# Tuning a minibinder against a PTS sugar transporter subunit IIA

Target, PTS sugar transporter subunit IIA from Eubacteriales: MIIDAEPFKDKEELFLYISEKFEETGIVSDKVAFKQSLDSRESLGPTYMGEFIAIPHGKCKEVIKPGVGFIRCKDSFIYRSGEEEGPVKYIFVLAIIDNQADNSHLRILATLSGYLVREEFVELIANAQSYEELLNGIDQLEK

Starting 65-residue minibinder: NNSAFSERQKERIKSIAEVKRNTLIKFYGEEEGERITEELKEAAENGDYLRAFLLMFKILEAVLQ

A model of the two together, with the target as the first chain:
Amino acid sequence: MIIDAEPFKDKEELFLYISEKFEETGIVSDKVAFKQSLDSRESLGPTYMGEFIAIPHGKCKEVIKPGVGFIRCKDSFIYRSGEEEGPVKYIFVLAIIDNQADNSHLRILATLSGYLVREEFVELIANAQSYEELLNGIDQLEK
Amino acid sequence: NNSAFSERQKERIKSIAEVKRNTLIKFYGEEEGERITEELKEAAENGDYLRAFLLMFKILEAVLQ
Repeated sequence: MIIDAEPFKDKEELFLYISEKFEETGIVSDKVAFKQSLDSRESLGPTYMGEFIAIPHGKCKEVIKPGVGFIRCKDSFIYRSGEEEGPVKYIFVLAIIDNQADNSHLRILATLSGYLVREEFVELIANAQSYEELLNGIDQLEK
Repeated sequence: NNSAFSERQKERIKSIAEVKRNTLIKFYGEEEGERITEELKEAAENGDYLRAFLLMFKILEAVLQ
């Protein structure tokens, strides 16, 4: 998780940053492969959600620790995704294992769906002043 | 009442629905995509948390395909 990152120039810079960080932390075994999977997914349709949110995701064999990464930028930047574009400040990056028998992403879908409709979550990600505050707030939302 | 959406949250949910209308149409077809879009807006306006959740799930399915 990264809080108050400098805004990115564009989606390409964001994807390079994400892929580097995911390799450094062991989430993926190969940053180039993960970057390619992010780009491949973008070709299928936009990952911009409106309301300053984007949910880029990559699916490849090189994902070691599937999950959701979160980045909040200090200021928004323009996220151009397919035919859609808009300001983005909150990025939920999904790393998905390329395994046909694995449906673990359904839990991620349910969790994000619940969070996006909950004002408490939207306000938490906007206003948390530290990583610890963010984690504590998320724990309270889950119980 | 936190079980009812604030006006700000209603506007956020409706904005997401509108932004993703074309994605929903491409993934589910014109009729079903339009239905999901308009029903999410209605659920947000009516404070129907369960329906809003289920329709947001359909949006995320289309986005996370």

The binder meets the target mainly through helices 1 and 3. Helix 1 crosses the target's Y48–E51 loop and approaches its acidic E84, E119 and E123. Helix 3 lies along the target's helical L109–V117 stretch, with the binder's tail reaching H57 and L94.

All structures and effects on binding here are computed, not measured. Each trial modifies the baseline, meaning the best design so far. Substitutions are always in the binder, and the residues they contact are the target's.

## Trial 1: K20P and F53V

In helix 1, K20 hydrogen-bonds to the target's Y48 backbone, rests on M49 and forms a salt bridge with E84. In helix 3, F53 covers A110, S113 and G114. Predicted binding is sharply reduced, with no reliable pose. Proline cannot replace lysine's polar contacts and may distort the helix, though neither substitution is tested alone.

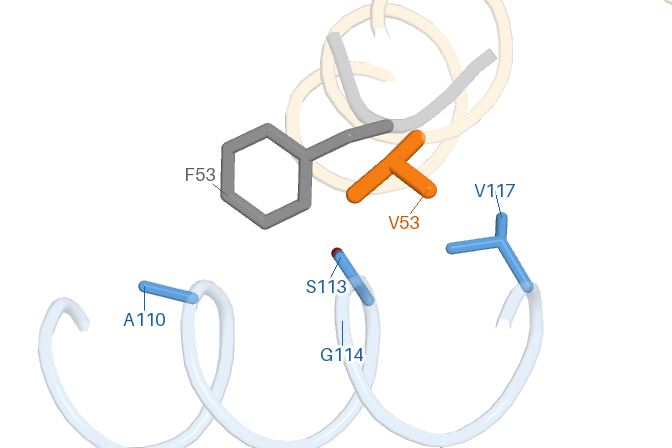
F53V overlaid on the baseline pose near A110, S113, G114 and V117, with the old side chain gray, the new one orange and target residues blue. These views use one predicted model apiece and draw its polar contacts as dashes; a bond that most other predictions lack is treated as absent in the text.

## Trial 2: I59Q

I59, in helix 3, only grazes the target's M49. Glutamine here is predicted to diminish binding greatly, and the placement becomes uncertain. So light a contact does not explain this; the isoleucine may support the binder's own fold.

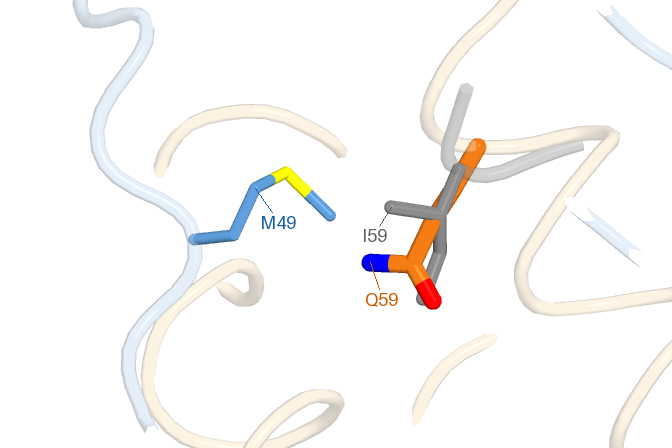
I59Q overlaid on the baseline pose beside M49.

## Trial 3: V19Q

V19, in helix 1, sits against the target's Y48, M49 and G50. Predicted binding falls steeply, leaving no dependable pose. A longer, polar side chain probably fits poorly against this loop.

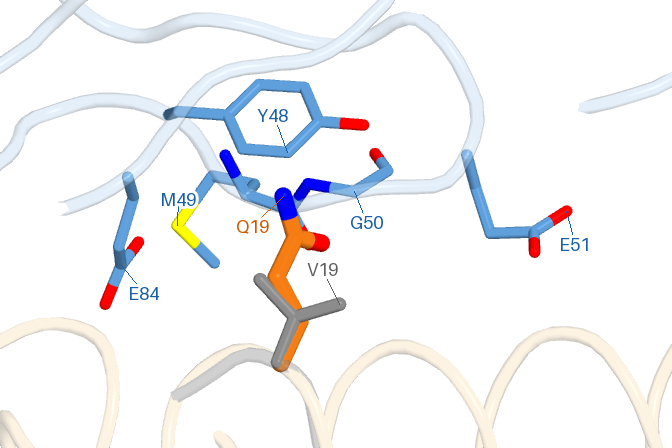
V19Q overlaid on the baseline pose near Y48, M49, G50 and E84.

## Trial 4: K20M, E61L and V63Q

K20 links the target's Y48, M49 and E84. In helix 3, E61 brushes L109, while V63 contacts M49 and I55 and makes backbone hydrogen bonds to R41 and H57. The combination is predicted to diminish binding.

M20 keeps only the M49 contact, Q63 keeps its backbone bonds but loses its packing, and L61 lightly touches L106 and L109. The losses at binder positions 20 and 63 are plausible causes.

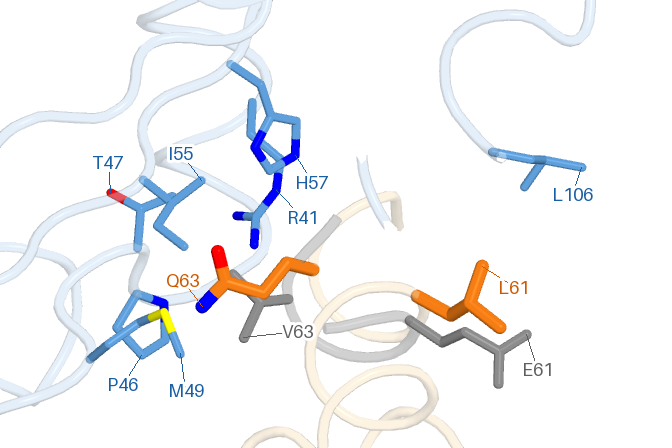
V63Q and E61L with R41, M49, I55, H57 and L106.

## Trial 5: S6R

S6, in the binder's opening loop, hydrogen-bonds to the target's E119. Predicted binding is greatly reduced, and no convincing pose emerges. Arginine would complement the glutamate's charge, so its size may be the problem.

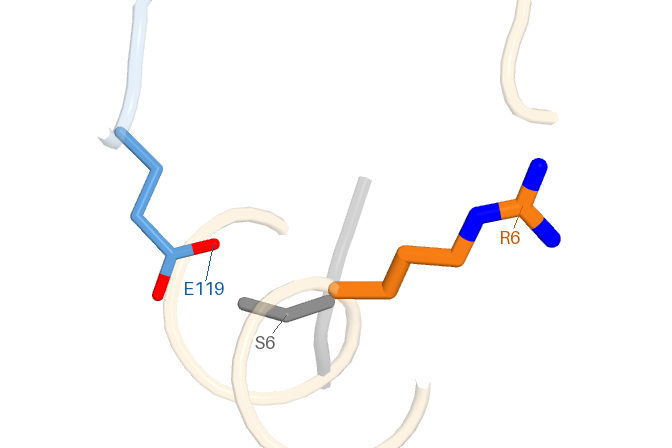
S6R overlaid on the baseline pose beside E119.

## Trial 6: V19L

The binder's V19, lying on Y48, M49 and G50, becomes a larger hydrophobic residue. Predicted binding is reduced. Leucine retains Y48 and M49 but trades G50 for E84. Together with V19Q, this suggests that the loop prefers a compact side chain.

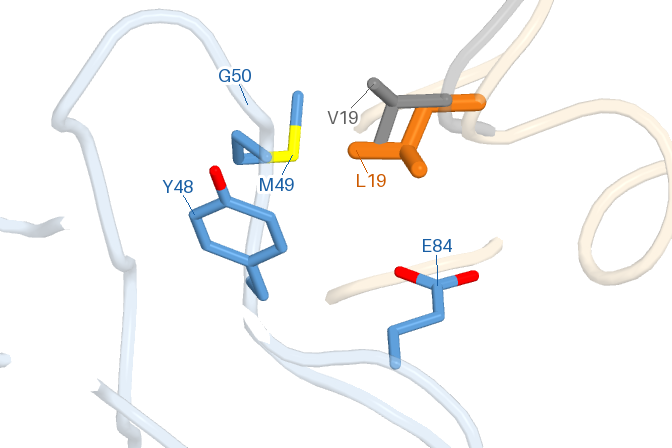
V19L with Y48, M49, G50 and E84.

## Trial 7: S15E and K26W

In helix 1, S15 hydrogen-bonds to the target's E51, and K26 has no persistent partner. The pair is predicted to diminish binding. W26 finds no partner either, while E15 puts a negative charge beside E51, making repulsion the likely cause. The binder's R8 and R12 also lose their salt bridges to E123.

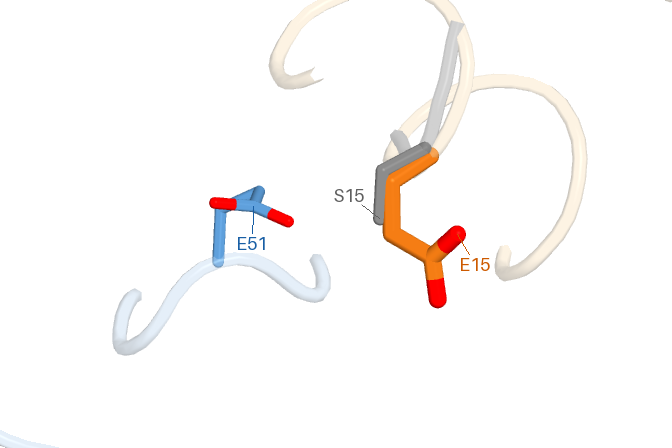
S15E beside E51.

## Trial 8: R12F

R12, in helix 1, lies against the target's E51 and V122 and forms salt bridges with E119 and E123. Phenylalanine is predicted to boost binding, and this design becomes the baseline.

The ring keeps E51 and V122 and adds I53 and L116. Covering this hydrophobic patch apparently outweighs the lost salt bridges, which often contribute little when exposed to water.

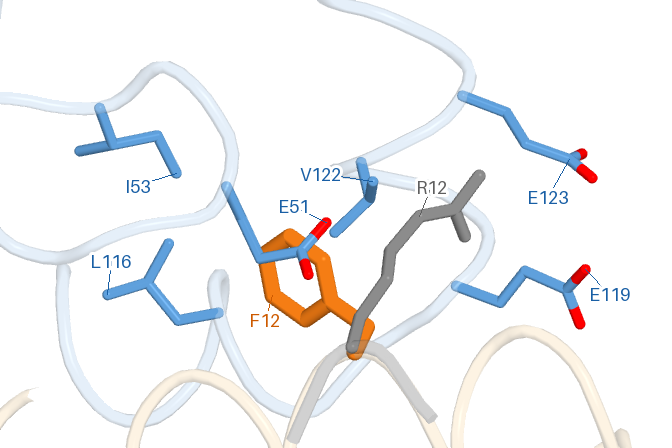
R12F with E51, I53, L116, E119, V122 and E123.

## Trial 9: Q9D and L64Q

Q9, in helix 1, hydrogen-bonds to the target's L116 and V117 backbone and leans on E119. L64, in the tail, nestles against H57, L94 and L109. Predicted binding drops heavily, with no trustworthy pose. Either substitution could be responsible: aspartate brings like charge toward E119, and glutamine puts a polar group among leucines.

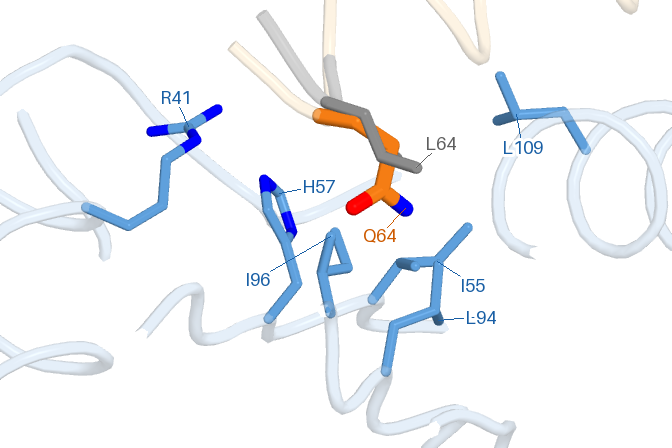
L64Q overlaid on the baseline pose near H57, L94, I96 and L109.

## Trial 10: L60T

L60, in helix 3, contacts the target's M49, L112 and S113. Threonine is predicted to diminish binding substantially. It gains a hydrogen bond to S113 but no longer reaches M49 or L112, so hydrophobic reach seems to matter more here.

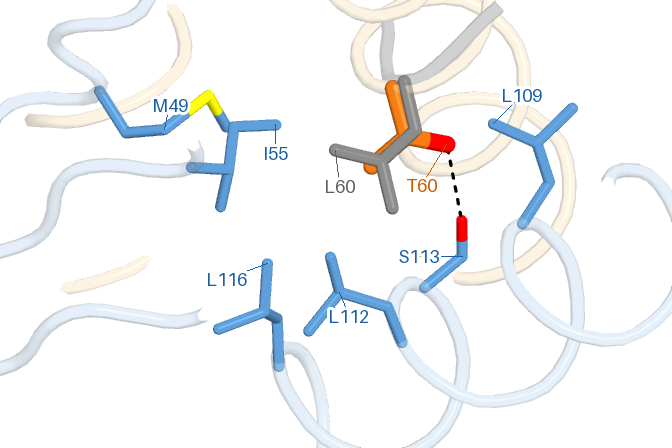
L60T with M49, L112 and S113.

## Trial 11: Q9F, K20V and T23I

Q9 bonds to the target's L116 and V117 backbone, K20 engages Y48, M49 and E84, and T23, also in helix 1, now skims P46 and E84. Predicted binding is much reduced, and the pose is unresolved. Losing the lysine is again a suspect, but the three effects cannot be separated.

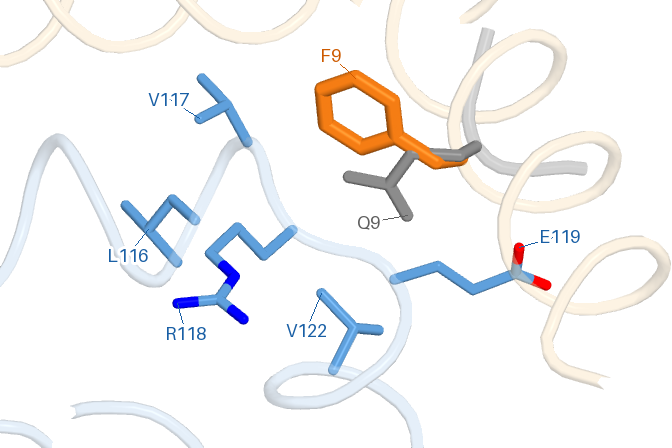
Q9F overlaid on the baseline pose near L116, V117, R118, E119 and V122.

## Trial 12: K20Y, K26R and L64A

K20 pairs with the target's E84, K26 has no lasting contact, and L64 meets H57, L94 and L109. A large loss of binding is predicted, without a credible pose. Tyrosine cannot form the salt bridge, and alanine may be too small to fill the leucine's place.

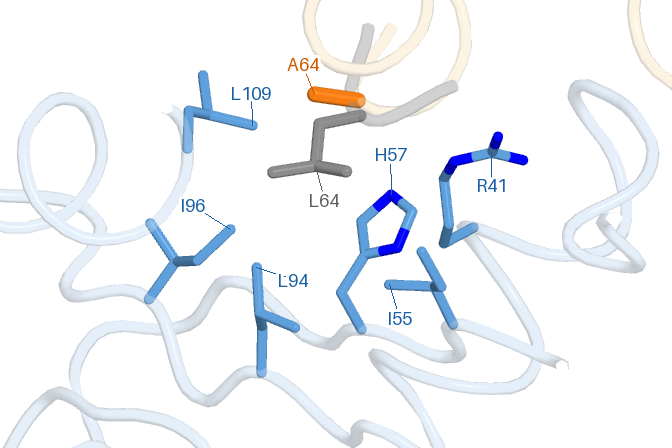
L64A overlaid on the baseline pose near H57, L94, I96 and L109.

## Trial 13: R8A

R8, in helix 1, forms a salt bridge with the target's E123. Alanine is predicted to diminish binding severely, and no firm pose remains. Positive charge may help near this acidic edge, although the bridge alone need not explain so large an effect.

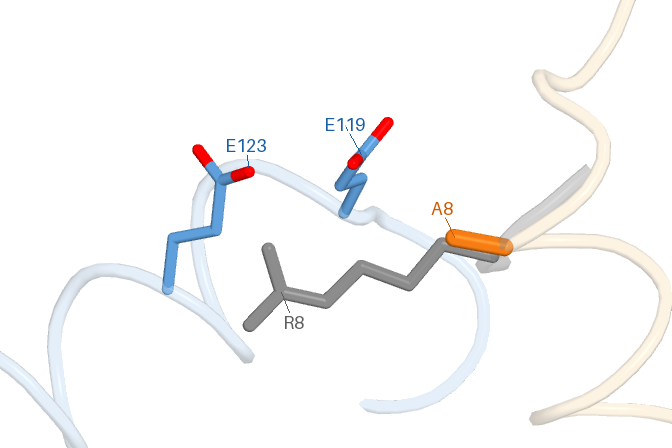
R8A overlaid on the baseline pose near E119 and E123.

## Trial 14: K20L and T23M

K20 contacts the target's Y48, M49 and E84, while T23 lightly touches P46 and E84. Predicted binding is strongly reduced, with the placement in doubt. Every replacement of K20 has accompanied a loss, suggesting that its charged tip matters, though it has never changed alone.

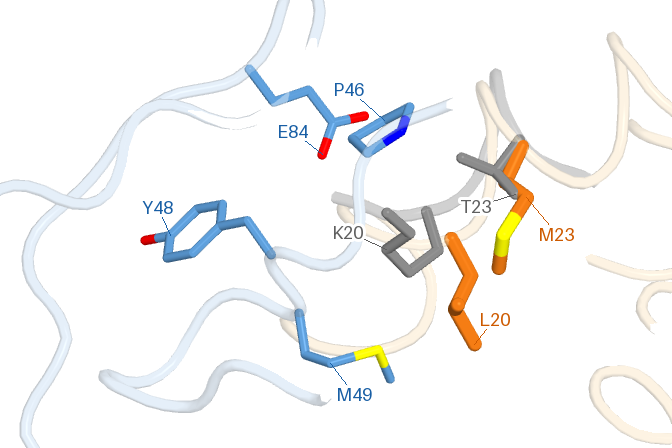
K20L and T23M overlaid on the baseline pose near P46, Y48, M49 and E84.

## Trial 15: F12M, F53V and E61Q

F12 covers the target's E51, I53, L116 and V122, F53 covers A110, S113 and G114, and E61 grazes L109. Predicted binding is essentially unchanged, so the baseline stays.

M12 keeps E51 and V122, V53 shifts to G114 and V117, and Q61 still grazes L109. Valine is tolerated in this setting, which points toward K20P as the problem in trial 1.

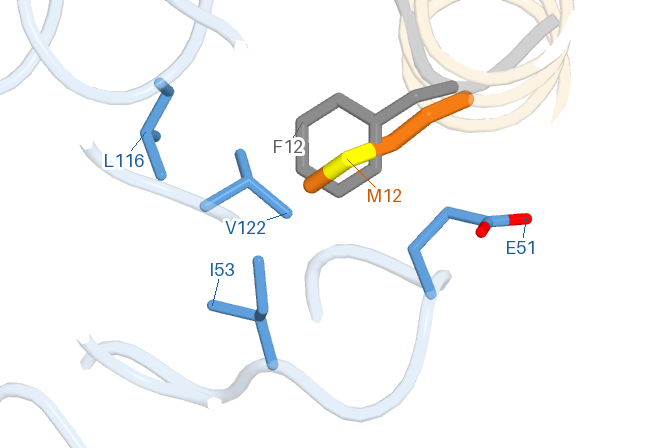
F12M with E51, I53, L116 and V122.

## Trial 16: F53H and E61L

F53 lies over the target's A110, S113 and G114, and E61 sits at the edge of L109. The pair is predicted to boost binding greatly, and both substitutions join the baseline.

H53 hydrogen-bonds to S113 and to the A110 and G114 backbone. Those small residues leave polar atoms accessible, which likely suits histidine. L61 only brushes L106 and L109, but the binder's L60 gains L109 and its L64 gains I96 and H105. Either substitution, or both, may supply the benefit.

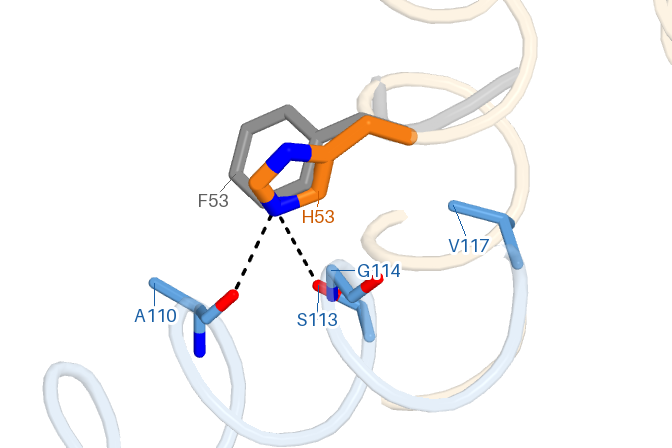
F53H with A110, S113, G114 and V117.

## Trial 17: F5Y

F5, in the opening loop, makes marginal contact with the target's V117. Predicted binding stays about the same, and tyrosine is not adopted. Y5 rests on V117 and bonds to its backbone, but the binder's Q9 loses its own bond there, and R8 loses its bridge to E123. These changes may cancel out.

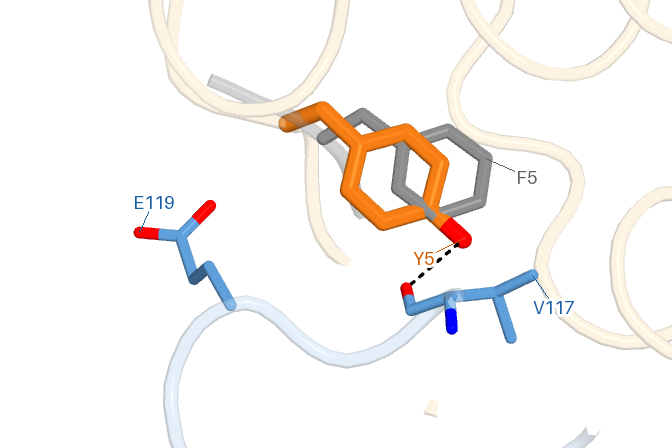
F5Y with V117 and E119.

## Trial 18: S6Q, F12M and L61A

S6 bonds to the target's E119, F12 covers the patch around I53 and V122, and L61 skims L106 and L109. Predicted binding falls sharply, and no clear pose is found. F12M was tolerated in trial 15, so suspicion falls on the other two substitutions, especially since S6R also fared badly.

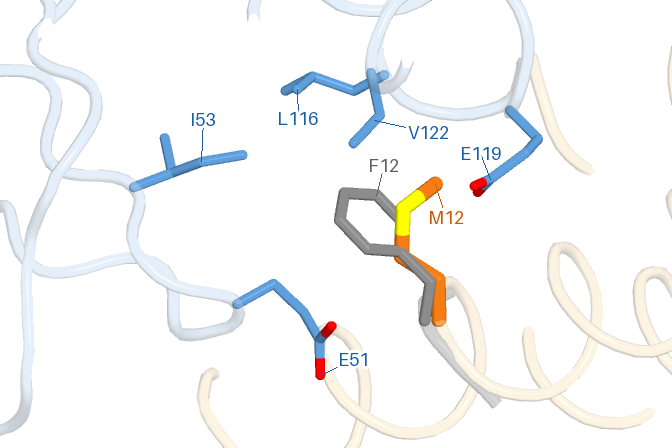
F12M with E51, I53, L116, E119 and V122.

## Trial 19: F5Y, Q9F and L64V

F5 grazes the target's V117, Q9 bonds to the L116 and V117 backbone, and L64 contacts H57, L94, I96, H105 and L109. Predicted binding is improved, and all three substitutions are kept.

Y5 bonds to the V117 backbone, F9 spreads over V117, R118, E119 and V122, and V64 retains H57, L94 and L109. The binder's S6 adds a backbone hydrogen bond to E119. Tyrosine may take over glutamine's polar role while phenylalanine adds packing, though the individual contributions are unresolved.

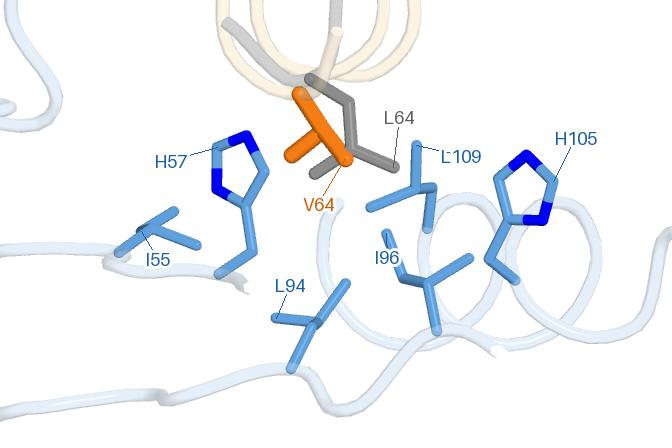
L64V with H57, L94, I96, H105 and L109.

## What this target wants from a binder

The best design carries F5Y, Q9F, R12F, F53H, E61L and L64V. Its modelled interface is confident, and its predicted binding is greatly improved over the start.

Final sequence: NNSAYSERFKEFIKSIAEVKRNTLIKFYGEEEGERITEELKEAAENGDYLRAHLLMFKILLAVVQ

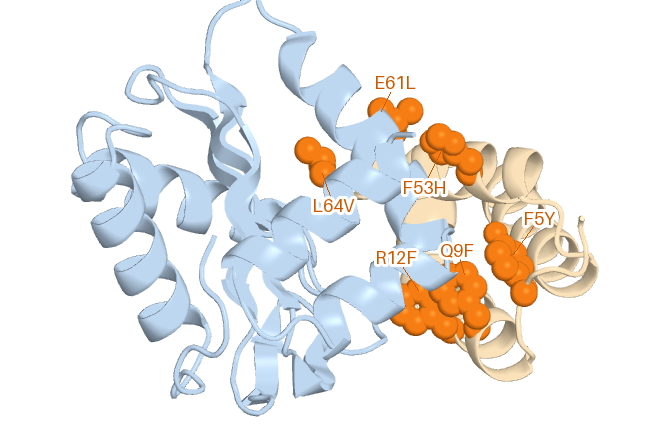
The final complex, with the target pale blue, the binder pale orange and side chains that differ from the start as orange spheres.

Along helix 1, the predictions favor hydrophobic bulk at binder position 12, over the target's I53 and V122, and a compact valine at 19. They support small, polar serines at 6 and 15 facing E119 and E51, arginine at 8, and lysine at 20 reaching Y48 and E84. Tyrosine at 5 and phenylalanine at 9 suit the V117 region in combination with valine at 64.

Along helix 3, they favor histidine at binder position 53, bonding around the target's S113, together with leucine at 61. Positions 59, 60, 63 and 64 appear best kept hydrophobic, with position 60 long enough to reach M49 and L112.

The predictions argue against acidic side chains near the target's glutamates, larger residues at binder positions 6 and 19, and giving up hydrophobic packing at 60 for a hydrogen bond.